# Tuning an antibody Fv against Arabidopsis SWAP1

The starting design was an antibody Fv seated, mostly through its VH loops, across a helical surface and adjoining loop of Arabidopsis thaliana SWAP1 (SUPPRESSOR-OF-WHITE-APRICOT/SURP RNA-binding domain containing protein 1).

Target: LPADVAMELNGVLGNLNGTKESIKSAKIWFMQRSPFAPALAEALRDRVFAMDDSDRQMHIVYLANDILFDSLQRRTNLHEFDNEALAFRPILGSMLGRIYHFPQNKEENQSRLEKILQFWASKEVFDQDTISSLEKEMKSGP

Starting design: VH: QVQLQESGPGLVKPSQTLSLTCTVSGYSFTDYYIHWVRQAPGQGLEWMGSIDPSGGSTSYNQKFKDRLTISKDTSKNQVVLTMTNMDPVDTATYYCARDLYFGEYYFDYWGHGTLVTVSS VL: DIVMTQTPLSLPVTPGEPASISCRASQSVDSYLAWYQQKPGQAPRLLIYDASNRATGIPPRFSGSGYGTDFTLTINNIESEDAAYYFCQQYENWPYTFGEGTKVEIK

Co-folded model of the target and the binder:
Amino acid sequence: LPADVAMELNGVLGNLNGTKESIKSAKIWFMQRSPFAPALAEALRDRVFAMDDSDRQMHIVYLANDILFDSLQRRTNLHEFDNEALAFRPILGSMLGRIYHFPQNKEENQSRLEKILQFWASKEVFDQDTISSLEKEMKSGP
Amino acid sequence: QVQLQESGPGLVKPSQTLSLTCTVSGYSFTDYYIHWVRQAPGQGLEWMGSIDPSGGSTSYNQKFKDRLTISKDTSKNQVVLTMTNMDPVDTATYYCARDLYFGEYYFDYWGHGTLVTVSS
Amino acid sequence: DIVMTQTPLSLPVTPGEPASISCRASQSVDSYLAWYQQKPGQAPRLLIYDASNRATGIPPRFSGSGYGTDFTLTINNIESEDAAYYFCQQYENWPYTFGEGTKVEIK
């Protein structure tokens, strides 16, 4: 990941909060760097692991959700050209698992994460086998 | 059944502070943003602002930023709009509406609205 | 602010025939556009989201189309119950903005 892109990411995440404006702005920034999507997705997962505030962790999940929906709407053939879905698939299980088992707001966040997986299944962001695998990874935890 | 219900005074004098309450039921309060939208008589709809019902982050239309506060009471499933220094041009029907906390940006359920008249 | 211009503002219709309402944005909103129906004394009802997707429970006679700046709500086989106000909303950028509305009336 180039040093200038990594520095920009730190700024973008520093401005991220619970408002939809901030999440959309971060998503627009991310989508403009689509060639770096795998490295950026990994950096988001790493940031969730480094955070000690589950509200901020959830903001990153909402950012990931917004990115996945943007890429889904641009998909010409389901899954075959969706660069961002492929970039996020390997890191989502551990990212969600970190939050699922985090002690702050645990029950509320567990409910939210389960609803997000159901939402992704219903909108076909990922196929059912992938959703089942993510749910298993999330609940298994450390 | 999902329901949003606005309540508050129907008449406010100029310069006074308006307080409106949106009470919600039939769904998990923390899963949806609540927005306030108003419509002056004979005019279009105007978005005022919103609140994240979990973390409490607010977003305001710049037009109202100096006089508008949106707050919540999670224990009562309520969102409160407070607007200071009311003026007759603020006469409108005020609606609350929800959008999904993640993934969606449009309003799937609205309240019926409450008319607020600002007049001496 | 993104200005949403709706035409016509009043639309007399004949039951059984199609009707169309236009919504034009002052700049591109991509597909971030919703359509609502509101009958007197009632809450607005979501019809269409993301320009072309029907909301749950909405009859297939309602359809939406468009991308960018020009959007259309089409009501096929108008029924007397479709008499209402219809308005569009963009959600591409803040503040969210709405069209002025179209009053659909049975002739």

Every structure, gain, loss and neutral result here was computed rather than measured. Numbering is sequential along each chain. Binder residues carry VH or VL, and the rest are the target's.

Target K20 was surrounded by a salt bridge from VH D99, backbone hydrogen bonds from VH L100 and VH E104, and the rings of VH Y33, VH Y105 and VL W94. Nearby, VH F102 lay against Y62, K115, I116 and F119. Each variant was built on and compared with the template, meaning the best design so far.

## The flanking lysines

VL Y32R replaced a CDR-L1 tyrosine that only grazed K27. The calculation was indifferent, and the tyrosine stayed. The arginine sat near the like charges of K24 and K27, while VH contacts were both gained and lost, perhaps balancing out.

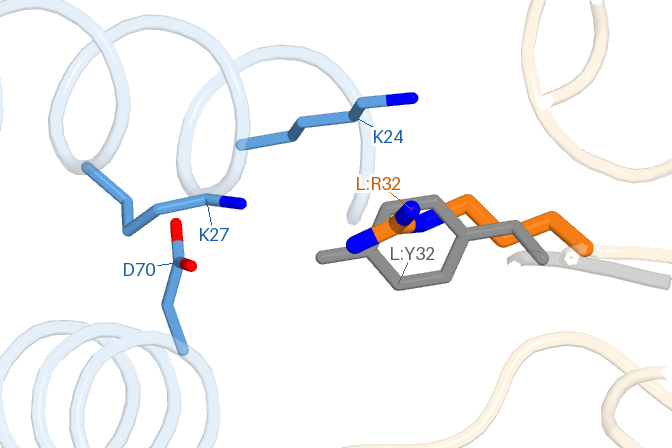
VL Y32R near K24, K27 and D70, with the old side chain gray, the new one orange and target residues blue. Dashes in these pictures mark polar contacts in a single prediction; the text goes by what most predictions agree on, which may be fewer bonds.

VH E104D shortened a CDR-H3 glutamate that touched F119 and formed a salt bridge with K123. This came out about even and was not kept. Aspartate lost both contacts but preserved the backbone bond to K20, suggesting that the longer side chain contributed little.

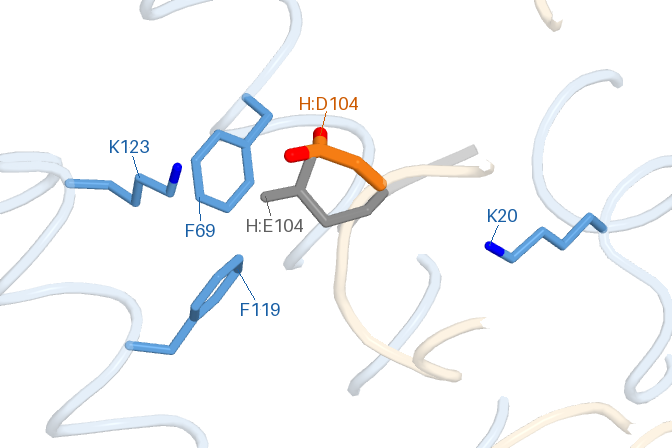
VH E104D with target K20, F69, F119 and K123.

## CDR-H2 and the loop around G18

VH S57D changed a serine in marginal contact with G18 and T19. The calculation favored it, and it became the template. Aspartate rested against N17 and G18 and hydrogen-bonded to the G18 backbone. A closer fit to this loop probably outweighed the loss of the VH E104 salt bridge and the VH L100 contact with F119.

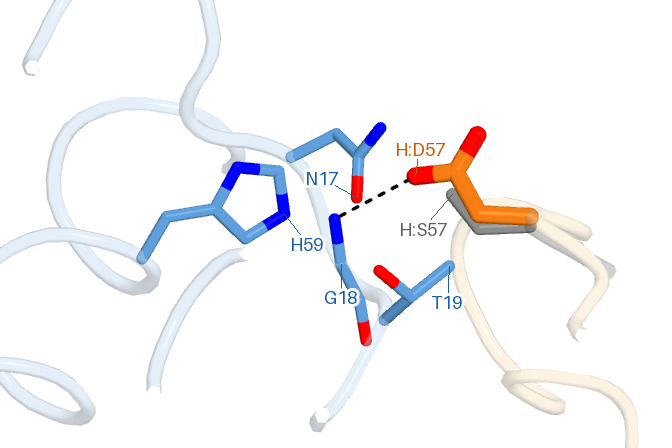
VH S57D beside target N17, G18, T19 and H59.

VH D52N removed the charge from a residue lying against G18. The result was neutral, leaving the template unchanged. Asparagine added a hydrogen bond to the G18 backbone, possibly worth no more than the bonds to water it would displace.

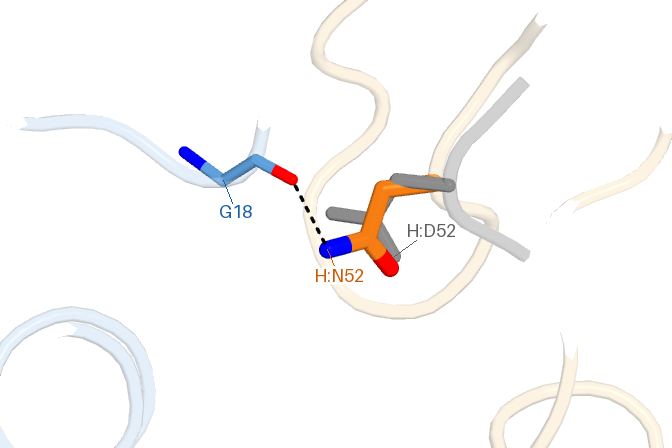
VH D52N next to target G18.

## The aromatic contacts

VL W94F shrank the CDR-L3 ring covering K20, E21 and K24. It was neither favored nor disfavored, so tryptophan remained. Phenylalanine still met K20 and E21 but missed K24, which also lost its salt bridge with VL E92. New VH contacts may have compensated.

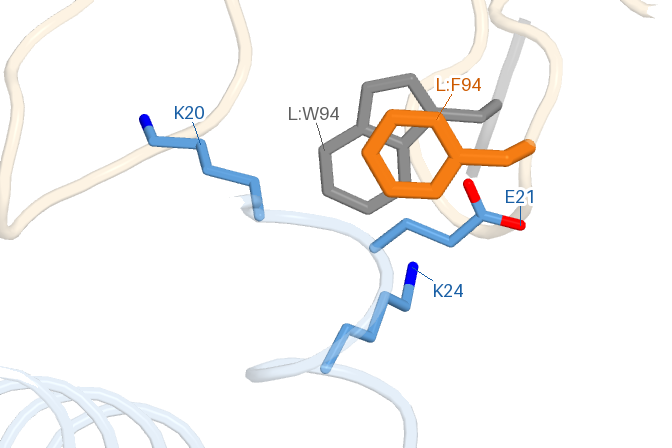
VL W94F against target K20, E21 and K24.

VH Y101F took the hydroxyl off a ring touching Y62 and R112. The calculation showed no real preference, and the replacement was set aside. Phenylalanine also reached K115 and I116, but VH F102 lost K115, so the rings may partly have traded contacts.

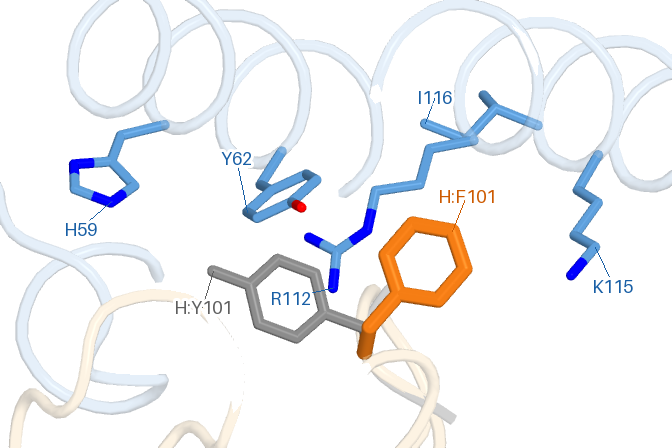
VH Y101F among target Y62, R112, K115 and I116.

## CDR-H2 and the VL edge

VH D57H/VL Y49D replaced the aspartate bonded to G18 and a framework tyrosine that skimmed K123. The pair was strongly disfavored by the calculation and dropped. Histidine contacted N17 and T19 and bonded to the N17 backbone instead. VL D49 gained a salt bridge with K123, while VL E92 lost its own with K24. Losing the hold on G18 may have hurt, though neither replacement was tested alone.

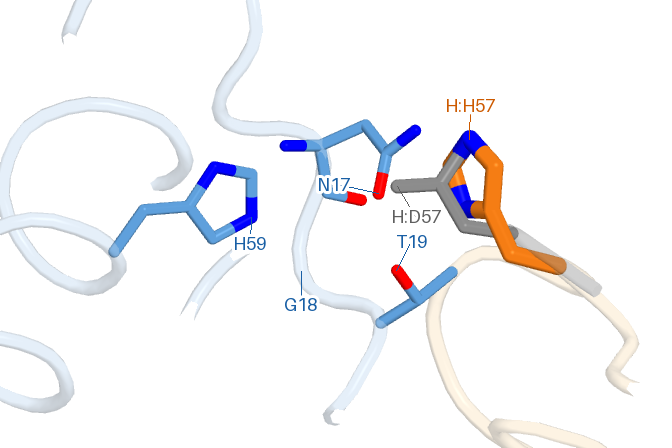
VH D57H with target N17, G18, T19 and H59.

VH S54R/VL E92D changed a serine just within reach of D55 and R112, along with the glutamate that held K24 by a salt bridge and a backbone hydrogen bond. Favored by the calculation, both replacements entered the template. Arginine formed salt bridges with D55 and E108 and a hydrogen bond with N109, despite the positive R112 nearby. VL D92 kept both links to K24. A long cation reaching two acids is the likelier explanation, but the contributions were not separated.

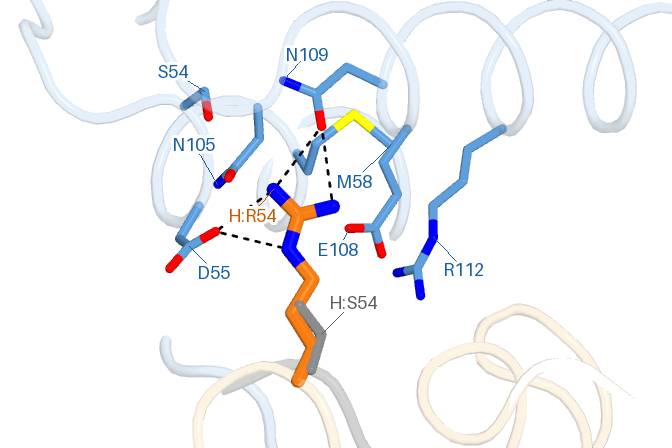
VH S54R among target D55, E108, N109 and R112.

## Around K20 and Y62

VH D99Q/VH F102Y/VL W94E altered the salt-bridge partner of K20, the ring against Y62, N65, I116 and F119, and the tryptophan over K20, E21 and K24. The calculation disfavored this variant, and the template stood. Glutamine touched K20 without pairing its charge. Tyrosine lost Y62 and met R112, while glutamate sat against the similarly negative E21. Poorer enclosure of K20 and charge repulsion are both plausible costs.

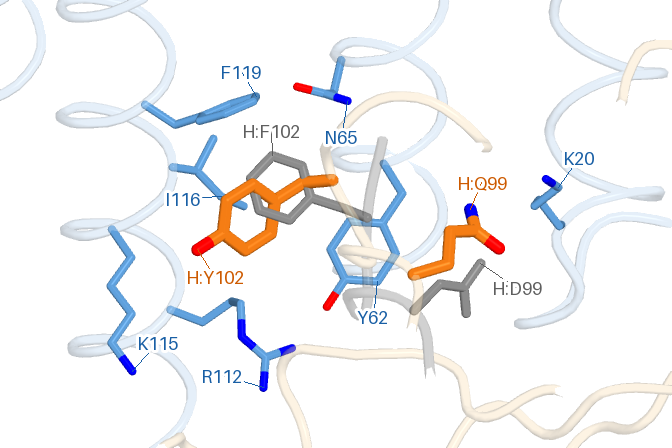
VH D99Q/VH F102Y with target K20, Y62, N65, R112, I116 and F119.

VH D57Q/VH Y101F/VL W94F changed the aspartate on N17 and G18, the tyrosine on Y62 and R112 (now also bonded to the R112 backbone), and the same tryptophan. It was disfavored and discarded. Glutamine scarcely engaged the loop, VH F101 exchanged its hydrogen bond for contact with I116, and VL F94 missed K24. Both ring replacements had been neutral on an earlier template, which casts suspicion on the glutamine without isolating it.

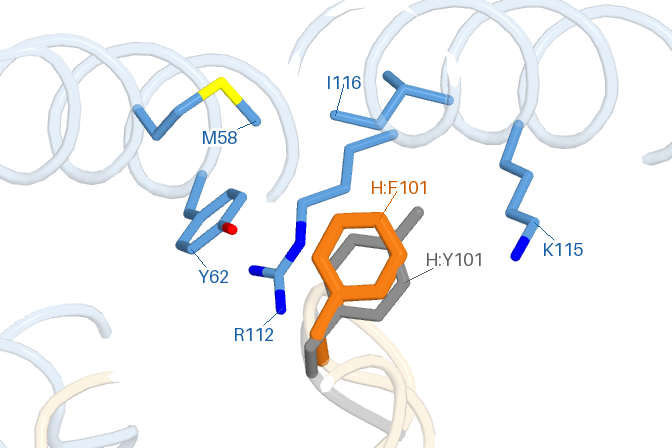
VH Y101F with target M58, Y62, R112, K115 and I116.

VH D52N/VL W94F combined replacements at an aspartate now only brushing G18 and the tryptophan spanning K20, E21 and K24. The calculation slightly disfavored the pair, so neither was kept. Asparagine again bonded to the G18 backbone, phenylalanine again lost K24, and VH F102 lost N65. Small costs may have added up, or the newer template may have been less tolerant.

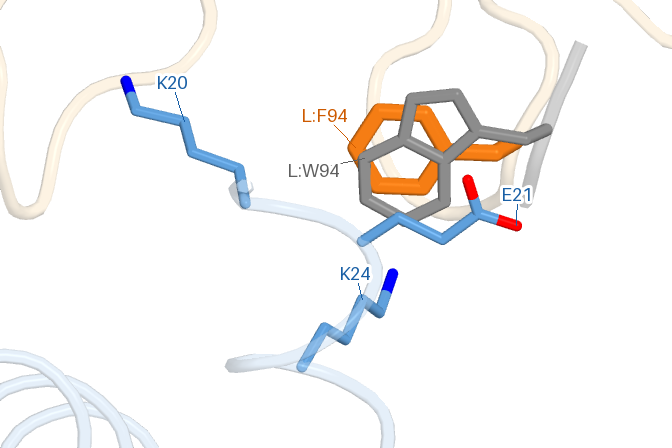
VL W94F beside target K20, E21 and K24.

## Along CDR-H2

VH R54S/VH D57Y/VL D30S replaced the arginine bridging D55 and E108, the aspartate bonded to G18, and a CDR-L1 residue with no consistent target contact. This was disfavored, and the template held. Neither serine engaged the target steadily, and tyrosine lay against N17, G18 and H59 without the backbone bond. Added bulk apparently could not make up for the lost polar interactions.

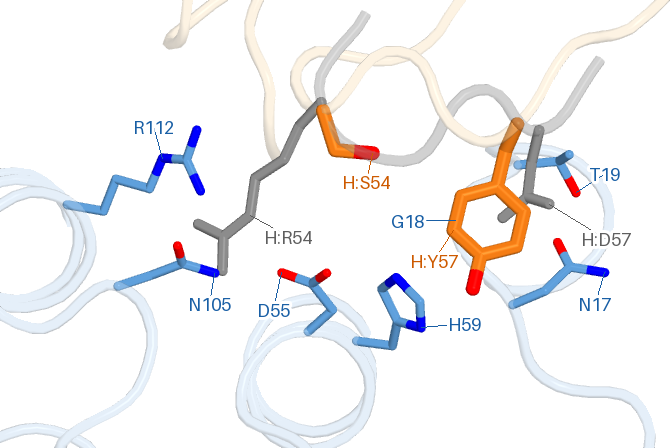
VH R54S/VH D57Y near target N17, G18, D55, H59 and R112.

VH D52N was then made alone on this template, where the aspartate hardly met G18. The calculation probably disfavored it, and it was left out. The bond to the G18 backbone returned, while VH F102 lost Y62. The contacts do not clearly explain the difference from the earlier neutral result.

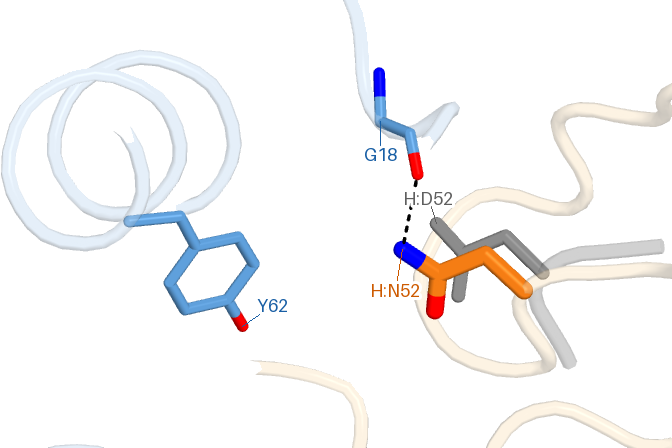
VH D52N with target G18 and Y62.

## CDR-H3 against the helices

VH Y101F/VH E104Q changed the tyrosine that touched Y62 and R112 and bonded to the R112 backbone, plus a glutamate left with only its backbone bond to K20. The pair was favored by the calculation and carried forward. Phenylalanine gave up the hydrogen bond but contacted Y62, R112, K115 and I116, and glutamine preserved the bond to K20. Broader nonpolar contact and removal of an unpaired charge could both have helped. VH Y101F alone had been neutral earlier and VH E104Q was never isolated, so neither can take sole credit.

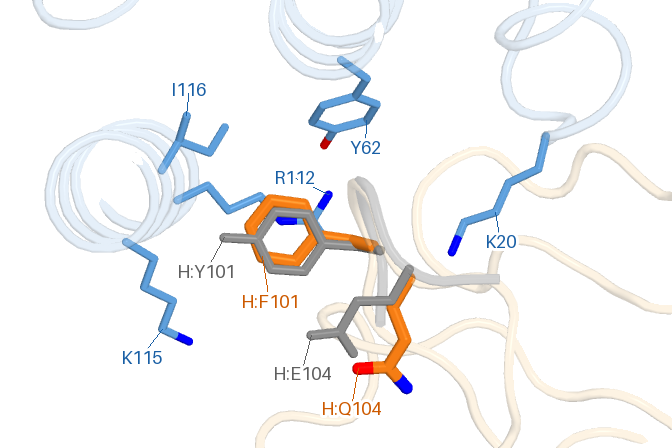
VH Y101F/VH E104Q with target K20, Y62, R112, K115 and I116.

## The whole interface

The best design carried VH S54R/VH S57D/VH Y101F/VH E104Q/VL E92D. The calculation strongly favored it over the start, and its interface was predicted with confidence.

Final design: VH: QVQLQESGPGLVKPSQTLSLTCTVSGYSFTDYYIHWVRQAPGQGLEWMGSIDPRGGDTSYNQKFKDRLTISKDTSKNQVVLTMTNMDPVDTATYYCARDLFFGQYYFDYWGHGTLVTVSS VL: DIVMTQTPLSLPVTPGEPASISCRASQSVDSYLAWYQQKPGQAPRLLIYDASNRATGIPPRFSGSGYGTDFTLTINNIESEDAAYYFCQQYDNWPYTFGEGTKVEIK

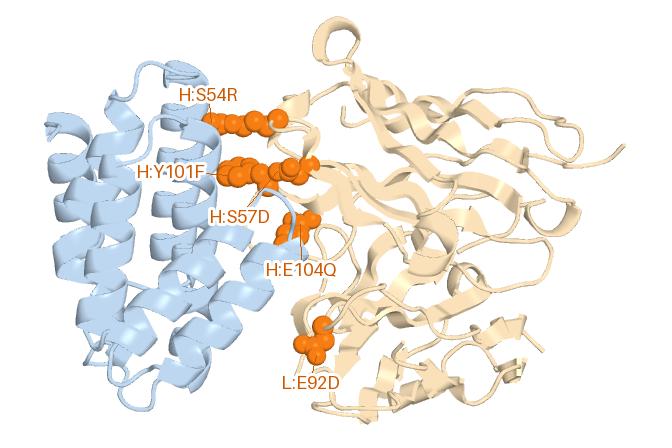
The final complex, with the target pale blue, the binder pale orange and side chains differing from the start as orange spheres.

The predictions favored a binder that enclosed K20 with an acid at VH 99, backbone hydrogen bonds from CDR-H3, and aromatics at VH 33, VH 105 and VL 94. Phenylalanines at VH 101 and VH 102 suited the patch formed by Y62, I116 and F119. In CDR-H2, the preferred combination was aspartate at VH 57 against the G18 backbone and arginine at VH 54 reaching D55 and E108. An acid at VL 92 paired with K24, whereas VH 104 needed no charge.

The things to avoid, mostly inferred from combined replacements, were larger residues at VH 57, loss of the charge at VH 54 or VH 99, and an acid at VL 94 beside E21. Asparagine at VH 52 repeatedly added a hydrogen bond without being favored, so an extra contact alone was a poor guide to predicted binding.